User: The target is the N-terminus of replication initiator protein A (RepA) from Enterocloster clostridioformis.

Target sequence: MTDYMAIDTDLPPYFFFPWFLMDMDLTLTAKLTYALLLDRARLSQLNGWTDKAGRVYIIFPIEKIAEMLGKSMTTAKNVLAELETVGLIERRRQQFSKPNHIYVKLPDGQKFSHP

Starting antibody Fv, numbered sequentially along each chain: VH: EVQLQQSGPELVQPGASVKISCKTSGYTFTDLAIHWVKQSHGKSLEWIGGIDPFIDFISYKQSFKDKATLTVDKSSSTAYMELNSLTSEDSAVYYCATRSFAYWGQGTLVTVSA VL: DILLTQSPAILSVSPGERVSFSCRASQSVDKTLHWFQQRINGSPRLLIEYVKRLQSGIPSRFSGSGSGTDFTLTINSVESEDIADYYCQQFEDGTATFGSGTKLEIK

The predicted pose of the binder on its target:
């Protein structure tokens, strides 16, 4: 069921899609995935999921990424590899078979102004 | 605003179990992890564990691994902590907290008496 | 696990005095050290996160400093409403440890 956007319509939940992604040579699925990972990193800031240097990390199972994209596990893995290759994420293996941490990275000097 | 409302005081027998609730409001429940903290009378705060309701990830302090069980009910935006095999050492006020401990519940007094 | 030792256990000062609370970590901590206030019969209240970042709504008379293993919470002019227990906390990788606490008394 749909309705027109009107003067008094509250926007549904949303997340930021950084403008710099529009200029990058990435698949559309990789751009969307990066924005989703960035949103989870923002929540990691609020939850205090940080390493000793104060860098935030996320734990985002590949199965959940694939589900949110409506794509296969193979597609999700390939997209994460694409993002890591261009330097927009870094994955770090944890000791003792713990889940990997994903660090979301931004281009130098890029900031998100937000209240 | 973020609010955490805990269930009321419990008076229980040794050996019993108790389940404390922490109902959240003012935010999307799966956005923030919930932590549990014990405070015995006149003593410091002691972290018990935390649960991330987005990925259902649970972390416990080692000393509480066999004592506490953390769960969530996403449909009611409520976190739970169950304490089993209660002894007098478990008598304390128990808190839930969220957003890196920026928001706290009012506390739940658990008294274990013979 | 990291151990946080706070000293002294009790501080007794007059209104308007400057007071400092000490927290020593058993191993070096970079930025993940935080401070809490707990008034009698109240829940803990976050004052300062990441060593020196003052929380919204906390009076500017509170400040934090330190690095490595030695951290300090300072109240530059104590008021009667500051009567409370004060705790440091280390929170990293989803796990937390609280310090032993320091009770502030006002003469």
């Amino acid at each position: 069921m749909t309705d027109y956007m009107a003067i008094d319509t509250d926007l549904p939940p949303y997340f930021f899609f950084p403008w710099f992604l529009m200029d990058m040579d990435l698949t559309l699925t990789a751009k969307l995935t990066y924005a989703l990972l960035l949103d989870r990193a923002r929540l990691s800031q609020l939850n205090g999921w940080t390493d000793k240097a104060g860098r935030v990390y996320i734990i985002f199972p590949i199965e959940k990424i694939a589900e949110m994209l409506g794509k296969s596990m193979t597609t999700a893995k390939n997209v994460l590899a694409e993002l890591e290759t261009v330097g927009l994420i870094e994955r770090r293996r944890q000791q003792f078979s713990k889940p990997n941490h994903i660090y979301v990275k931004l281009p130098d000097g890029q900031k998100f102004s937000h209240p | 605003e973020v609010q955490l409302q805990q269930s009321g005081p419990e008076l229980v027998q040794p050996g019993a179990s108790v389940k404390i609730s922490c109902k959240t409001s003012g935010y999307t429940f799966t956005d923030l992890a919930i932590h549990w903290v014990k405070q015995s009378h006149g003593k410091s705060l002691e972290w018990i564990g935390g649960i991330d309701p987005f990925i259902d990830f649970i972390s416990y302090k080692q000393s509480f691994k066999d004592k506490a069980t953390l769960t969530v009910d996403k449909s009611s935006s409520t976190a739970y902590m169950e304490l089993n095999s209660l002894t007098s050492e478990d008598s304390a006020v128990y808190y839930c907290a969220t957003r890196s401990f920026a928001y706290w519940g009012q506390g739940t007094l658990v008294t274990v008496s013979a | 696990d990291i151990l946080l030792t706070q000293s002294p256990a009790i501080l007794s000062v007059s209104p308007g005095e400057r007071v400092s609370f000490s927290c020593r970590a058993s191993q070096s901590v970079d930025k993940t050290l935080h401070w809490f206030q707990q008034r009698i019969n109240g829940s803990p209240r976050l004052l300062i996160e990441y060593v020196k970042r003052l929380q919204s709504g906390i009076p500017s008379r509170f400040s934090g400093s330190g690095s490595g293993t030695d951290f300090t919470l300072t109240i530059n002019s104590v008021e009667s409403e500051d009567i409370a227990d004060y705790y440091c906390q280390q929170f990293e990788d989803g796990t937390a440890t609280f310090g032993s606490g320091t009770k502030l008394e006002i003469k």

Model: The structures and binding outcomes here are all computer predictions, not measurements.

User: Is predicted binding better after heavy Ala33Ile/light Gly94Glu, or not?

Model: Better, yes, and this becomes the parent sequence. Heavy Ile33 keeps alanine's backbone hydrogen bond to target Asn47 and its contact with Trp49, and adds packing against Asn47. Where glycine hardly reaches, light Glu94 lies against target Trp49, Tyr57, Ile59 and His101, hydrogen bonding to Tyr57 and His101. Heavy Asp52 also gains a salt bridge to target Arg40. Both larger side chains may fill unused space, though their effects cannot be separated.

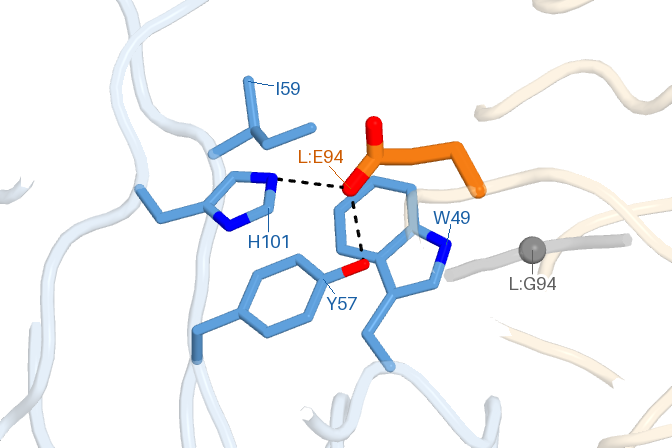
Light Gly94Glu by target Trp49, Tyr57, Ile59 and His101, with the old residue gray, the new orange and the target's blue. Here and below, any dashes link polar atoms that lie close in one sampled model; the text follows the consensus of the predictions, so the two can differ.

User: Would you expect heavy Asp31Thr/Leu32Ser to loosen the antibody's hold?

Model: Yes, the predicted hold loosens greatly. Heavy Thr31 preserves the contacts with target Leu43 and Asn47, but heavy Ser32 trades packing against target Leu46 for a hydrogen bond to Asn47. Losing that hydrophobic contact is a plausible cause.

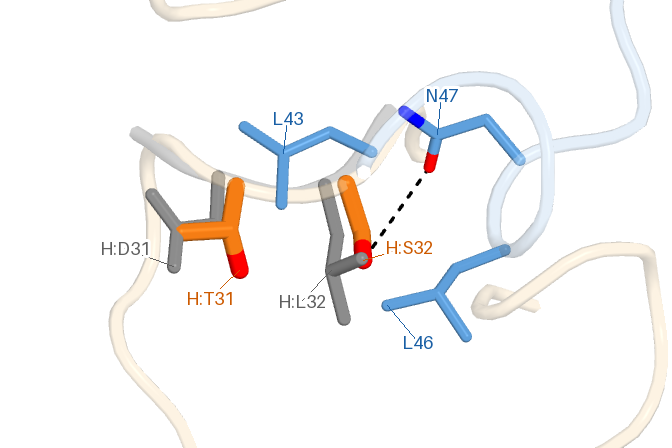
Heavy Asp31Thr/Leu32Ser with target Leu43, Leu46 and Asn47.

User: How does heavy Asp52Ile/Phe54Leu affect the computed favourability of binding?

Model: It goes down sharply. Heavy Ile52 still meets target Trp49 but cannot form the salt bridge to Arg40. Heavy Leu54 retains contact with target Arg40 while losing Phe60 and Met68. Both the charge and the ring's reach may matter.

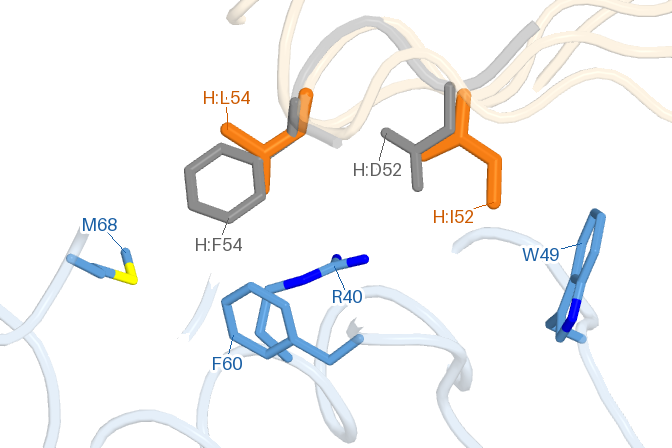
Heavy Asp52Ile/Phe54Leu with target Arg40, Trp49, Phe60 and Met68.

User: What is your verdict on heavy Asp52Glu/Arg99Lys: help, hindrance or neither?

Model: A predicted hindrance. Heavy Glu52 maintains the contacts with target Arg40 and Trp49, and heavy Lys99 still touches target Leu46. However, that leucine loses its packing with heavy Leu32 and a backbone hydrogen bond with heavy Ser100, so the cost may be indirect.

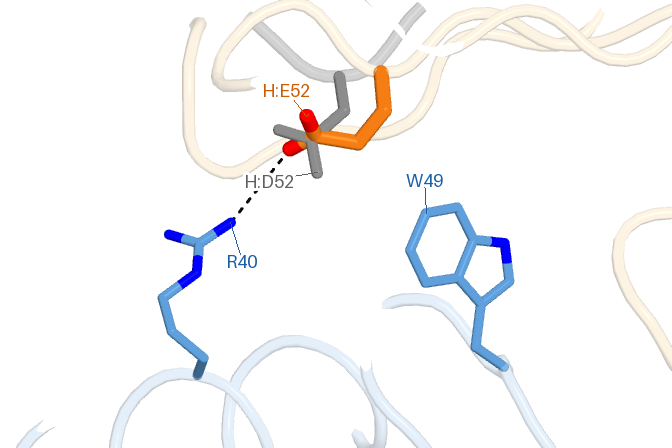
Heavy Asp52Glu with target Arg40 and Trp49.

User: What's the likely effect of heavy Leu32Phe/light Glu94Trp?

Model: Likely a large loss in binding. No reliable bound arrangement emerges, so the new contacts are unknown. The bulky rings may fit poorly where leucine meets target Leu46 and glutamate bonds to target Tyr57 and His101.

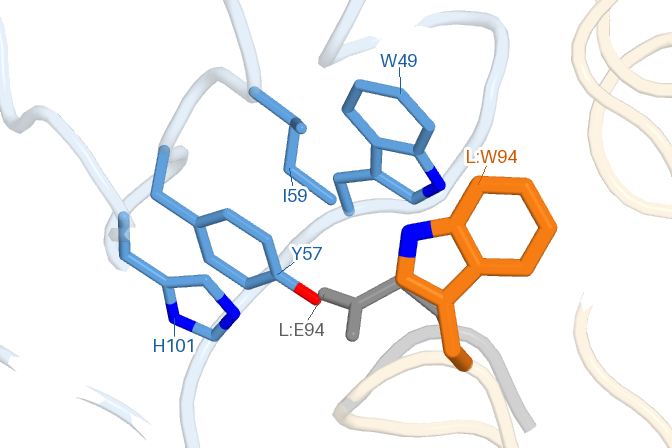
Light Glu94Trp with target Trp49, Tyr57, Ile59 and His101.

User: Is heavy Phe57Tyr/light Asp30Glu predicted to improve on the parent sequence?

Model: Yes, an improvement, and both replacements carry forward. Heavy Tyr57 covers target Trp49, Ile59 and Pro99 just as phenylalanine does. Light Glu30 stays against target Lys52 but leaves Ala53. Elsewhere, heavy Phe54 picks up target Lys64 while some other contacts lapse. These shifts do not clearly explain the gain.

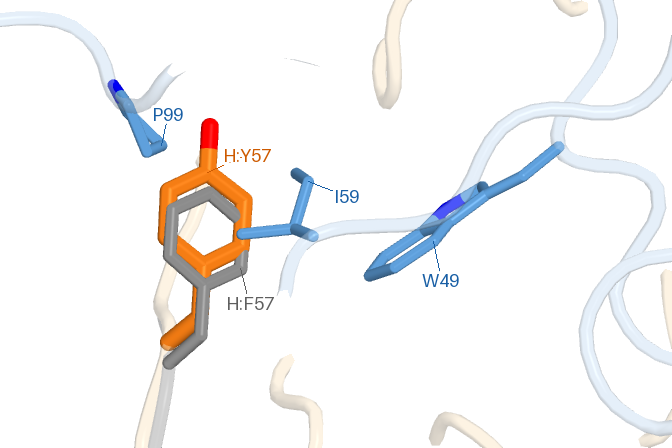
Heavy Phe57Tyr with target Trp49, Ile59 and Pro99.

User: Is modelled binding better after heavy Phe54Glu/light Lys31Asp, or not?

Model: It is predicted to be far worse, and the antibody cannot be placed with confidence. In the parent sequence, heavy Phe54 nestles among target Arg40, Phe60, Lys64 and Met68, and light Lys31 shares a backbone hydrogen bond with target Lys52. A carboxylate probably suits the ring's partly hydrophobic site poorly, though the light chain's charge reversal could contribute.

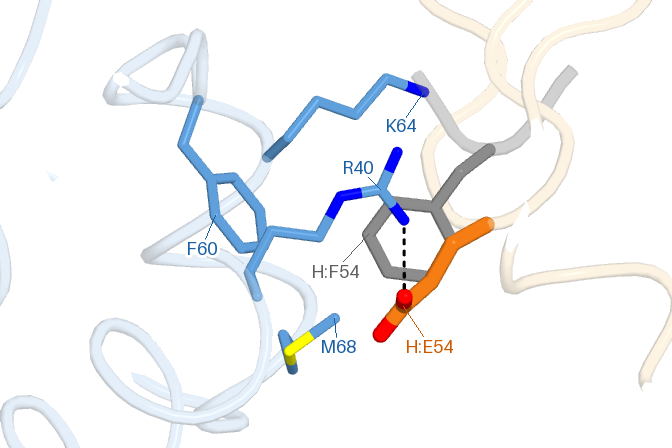
Heavy Phe54Glu with target Arg40, Phe60, Lys64 and Met68.

User: Would you expect light Glu92Asn/Glu94Gln to loosen the hold?

Model: Yes, it is expected to loosen. Light Asn92 exchanges a salt bridge with target Lys52 for hydrogen bonds to Thr50. Light Gln94 still touches target Trp49 and bonds to Tyr57, but loses Ile59 and His101. Removing either negative charge could be responsible.

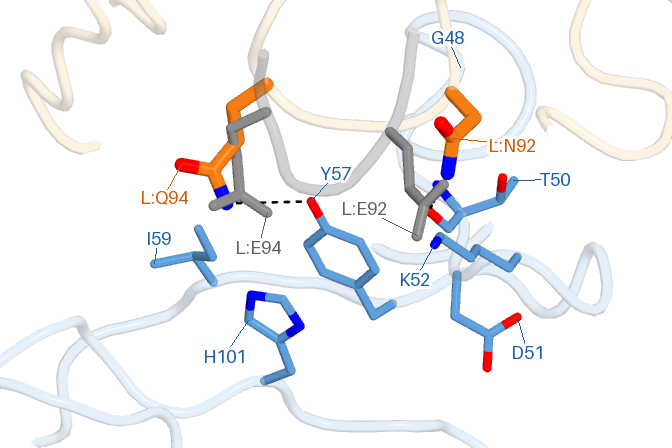
Light Glu92Asn/Glu94Gln with target Thr50, Lys52, Tyr57, Ile59 and His101.

User: How does heavy Ile33Ser/light Phe91Tyr affect the computed favourability of binding?

Model: It falls steeply. Heavy Ser33 keeps the backbone hydrogen bond to target Asn47 but gives up packing against Asn47 and Trp49. Light Tyr91 remains on target Gly48 and adds a bond to Asn47's backbone. Heavy Phe54 also loses target Lys64, which pairs with heavy Asp56. The new polar contacts apparently fail to repay the lost packing.

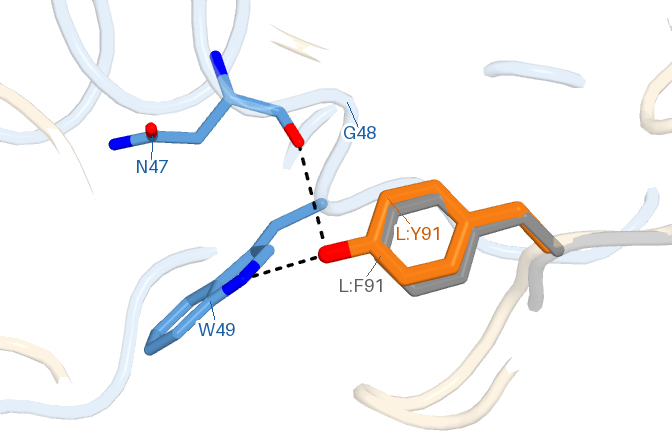
Light Phe91Tyr with target Asn47, Gly48 and Trp49.

User: Is light Glu92Arg/Asp93Thr a help, a hindrance or neither?

Model: A hindrance, by prediction. Light Arg92 lies along target Thr50, Asp51 and Lys52, but puts a like charge beside the lysine in place of a salt bridge. Light Thr93 bonds to target Gly48, Trp49 and Tyr57, whereas aspartate only grazes the surface. Meanwhile, light Glu94 loses its backbone bond to target Tyr57, so a shifted loop may offset the additions.

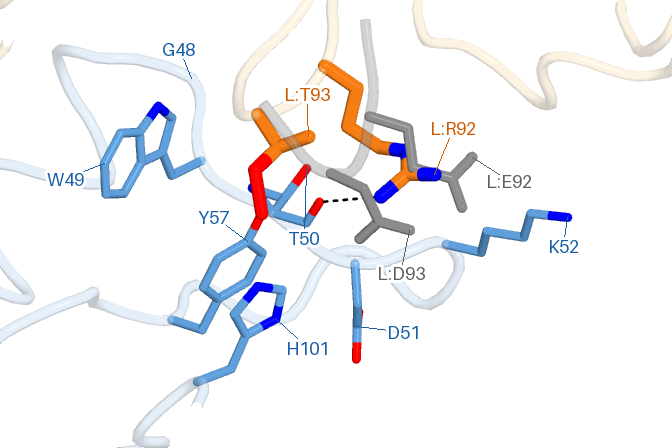
Light Glu92Arg/Asp93Thr with target Gly48, Trp49, Thr50, Lys52 and Tyr57.

User: What's the likely effect of heavy Asp52Glu/light Glu92Ala?

Model: Likely a gain in binding, making this the parent sequence. Heavy Glu52 preserves the salt bridge to target Arg40 and contact with Trp49. Light Ala92 touches target Lys52 without a salt bridge, so that pairing appears dispensable. Light Asp93 gains a backbone bond with target Thr50, and light Glu94 settles against target His101 while losing Trp49 and a bond to Tyr57. Heavy Asp52Glu also appears in an earlier losing step, so its own effect is unclear.

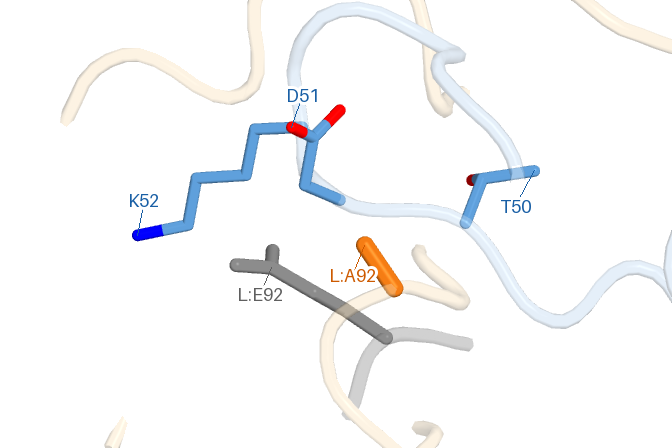
Light Glu92Ala with target Thr50, Asp51 and Lys52.

User: Is predicted binding better after heavy Leu32Tyr/Ile33Ala, or not?

Model: No, it's much worse. Heavy Tyr32 reaches target Asn47 as well as Leu46, while heavy Ala33 stops packing against that asparagine. Heavy Glu52 and Tyr57 both lose target Trp49, although the light chain gains contact there. Redistributing bulk may disturb the fit around this tryptophan.

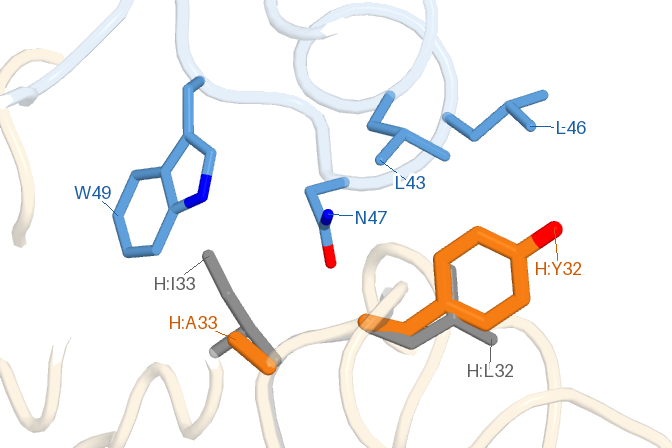
Heavy Leu32Tyr/Ile33Ala with target Leu43, Leu46, Asn47 and Trp49.

User: Would you expect heavy Leu32Tyr/light Glu94Tyr to loosen the hold?

Model: Yes, the modelled hold is far looser. Heavy Tyr32 again meets target Leu46 and Asn47. Light Tyr94 rests against target Trp49, abandoning glutamate's hydrogen bonds to Tyr57 and His101. That loss probably hurts, but heavy Tyr32 is shared with the previous step and may also be costly.

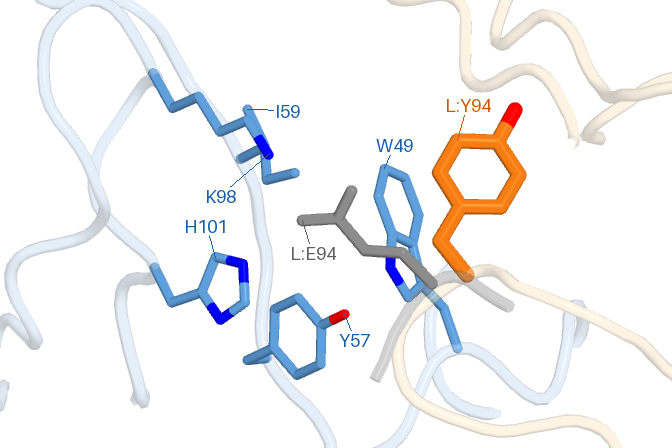
Light Glu94Tyr with target Trp49, Tyr57 and His101.

User: How does light Tyr50Arg/Asp93Thr affect the computed favourability of binding?

Model: It goes down. Light position 50 moves from brushing target Gly48 and Thr50 to brushing Ala53 and Gly54, and light Thr93 retains the backbone bond with target Thr50. The contacts leave the decline unexplained.

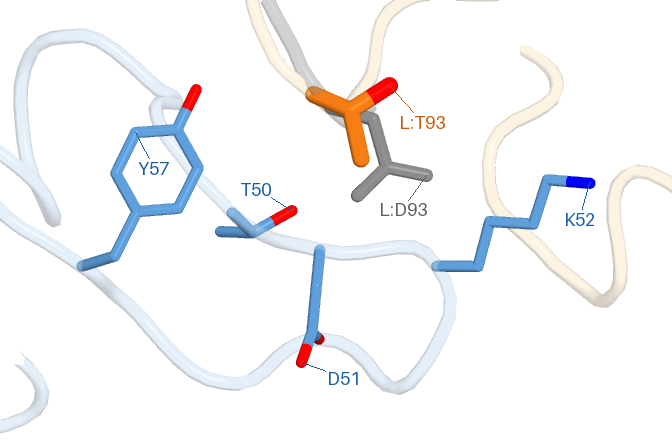
Light Asp93Thr with target Thr50, Asp51, Lys52 and Tyr57.

User: What is your verdict on light Ala92Gln/Glu94Lys: help, hindrance or neither?

Model: A major predicted hindrance, with no trustworthy structure of the complex. Glutamine adds bulk where alanine meets target Lys52, and lysine reverses the charge facing target Tyr57 and His101. Lysine's side chain cannot accept hydrogen bonds as glutamate's does, which may contribute.

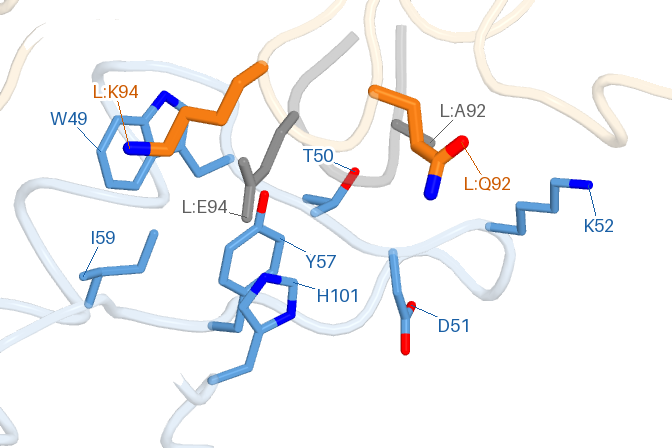
Light Ala92Gln/Glu94Lys with target Lys52, Tyr57 and His101.

User: Which design comes out best overall?

Model: The one carrying heavy Ala33Ile/Asp52Glu/Phe57Tyr and light Asp30Glu/Glu92Ala/Gly94Glu. It is predicted to bind far better than the start, with a confidently modelled interface.

Final sequence: VH: EVQLQQSGPELVQPGASVKISCKTSGYTFTDLIIHWVKQSHGKSLEWIGGIEPFIDYISYKQSFKDKATLTVDKSSSTAYMELNSLTSEDSAVYYCATRSFAYWGQGTLVTVSA VL: DILLTQSPAILSVSPGERVSFSCRASQSVEKTLHWFQQRINGSPRLLIEYVKRLQSGIPSRFSGSGSGTDFTLTINSVESEDIADYYCQQFADETATFGSGTKLEIK

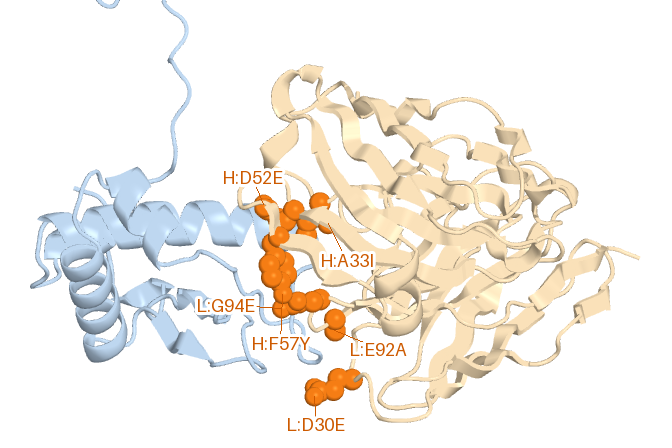
The whole final complex, with the target pale blue, the antibody pale orange and side chains that differ from the start as orange spheres.

User: What does this target want from a binder?

Model: On the heavy chain, the predictions favor aliphatic side chains at 32 and 33: leucine against target Leu46, and isoleucine against target Asn47 and Trp49. They favor an acid at heavy 52 for target Arg40, phenylalanine at heavy 54 for the patch around target Phe60 and Met68, and an aromatic ring at heavy 57 over target Trp49, Ile59 and Pro99.

On the light chain, they favor Glu94 facing target Tyr57 and His101, supported by light Asp93's backbone bond to target Thr50. Light Glu30 and the small Ala92 both meet target Lys52.

Designs fare worse with serine or rings at heavy 32, small residues at heavy 33, loss of the heavy 52 acid or heavy 54 ring, threonine at light 93, or a neutral or positive residue at light 94. Because every step pairs replacements, each of these preferences remains an inference.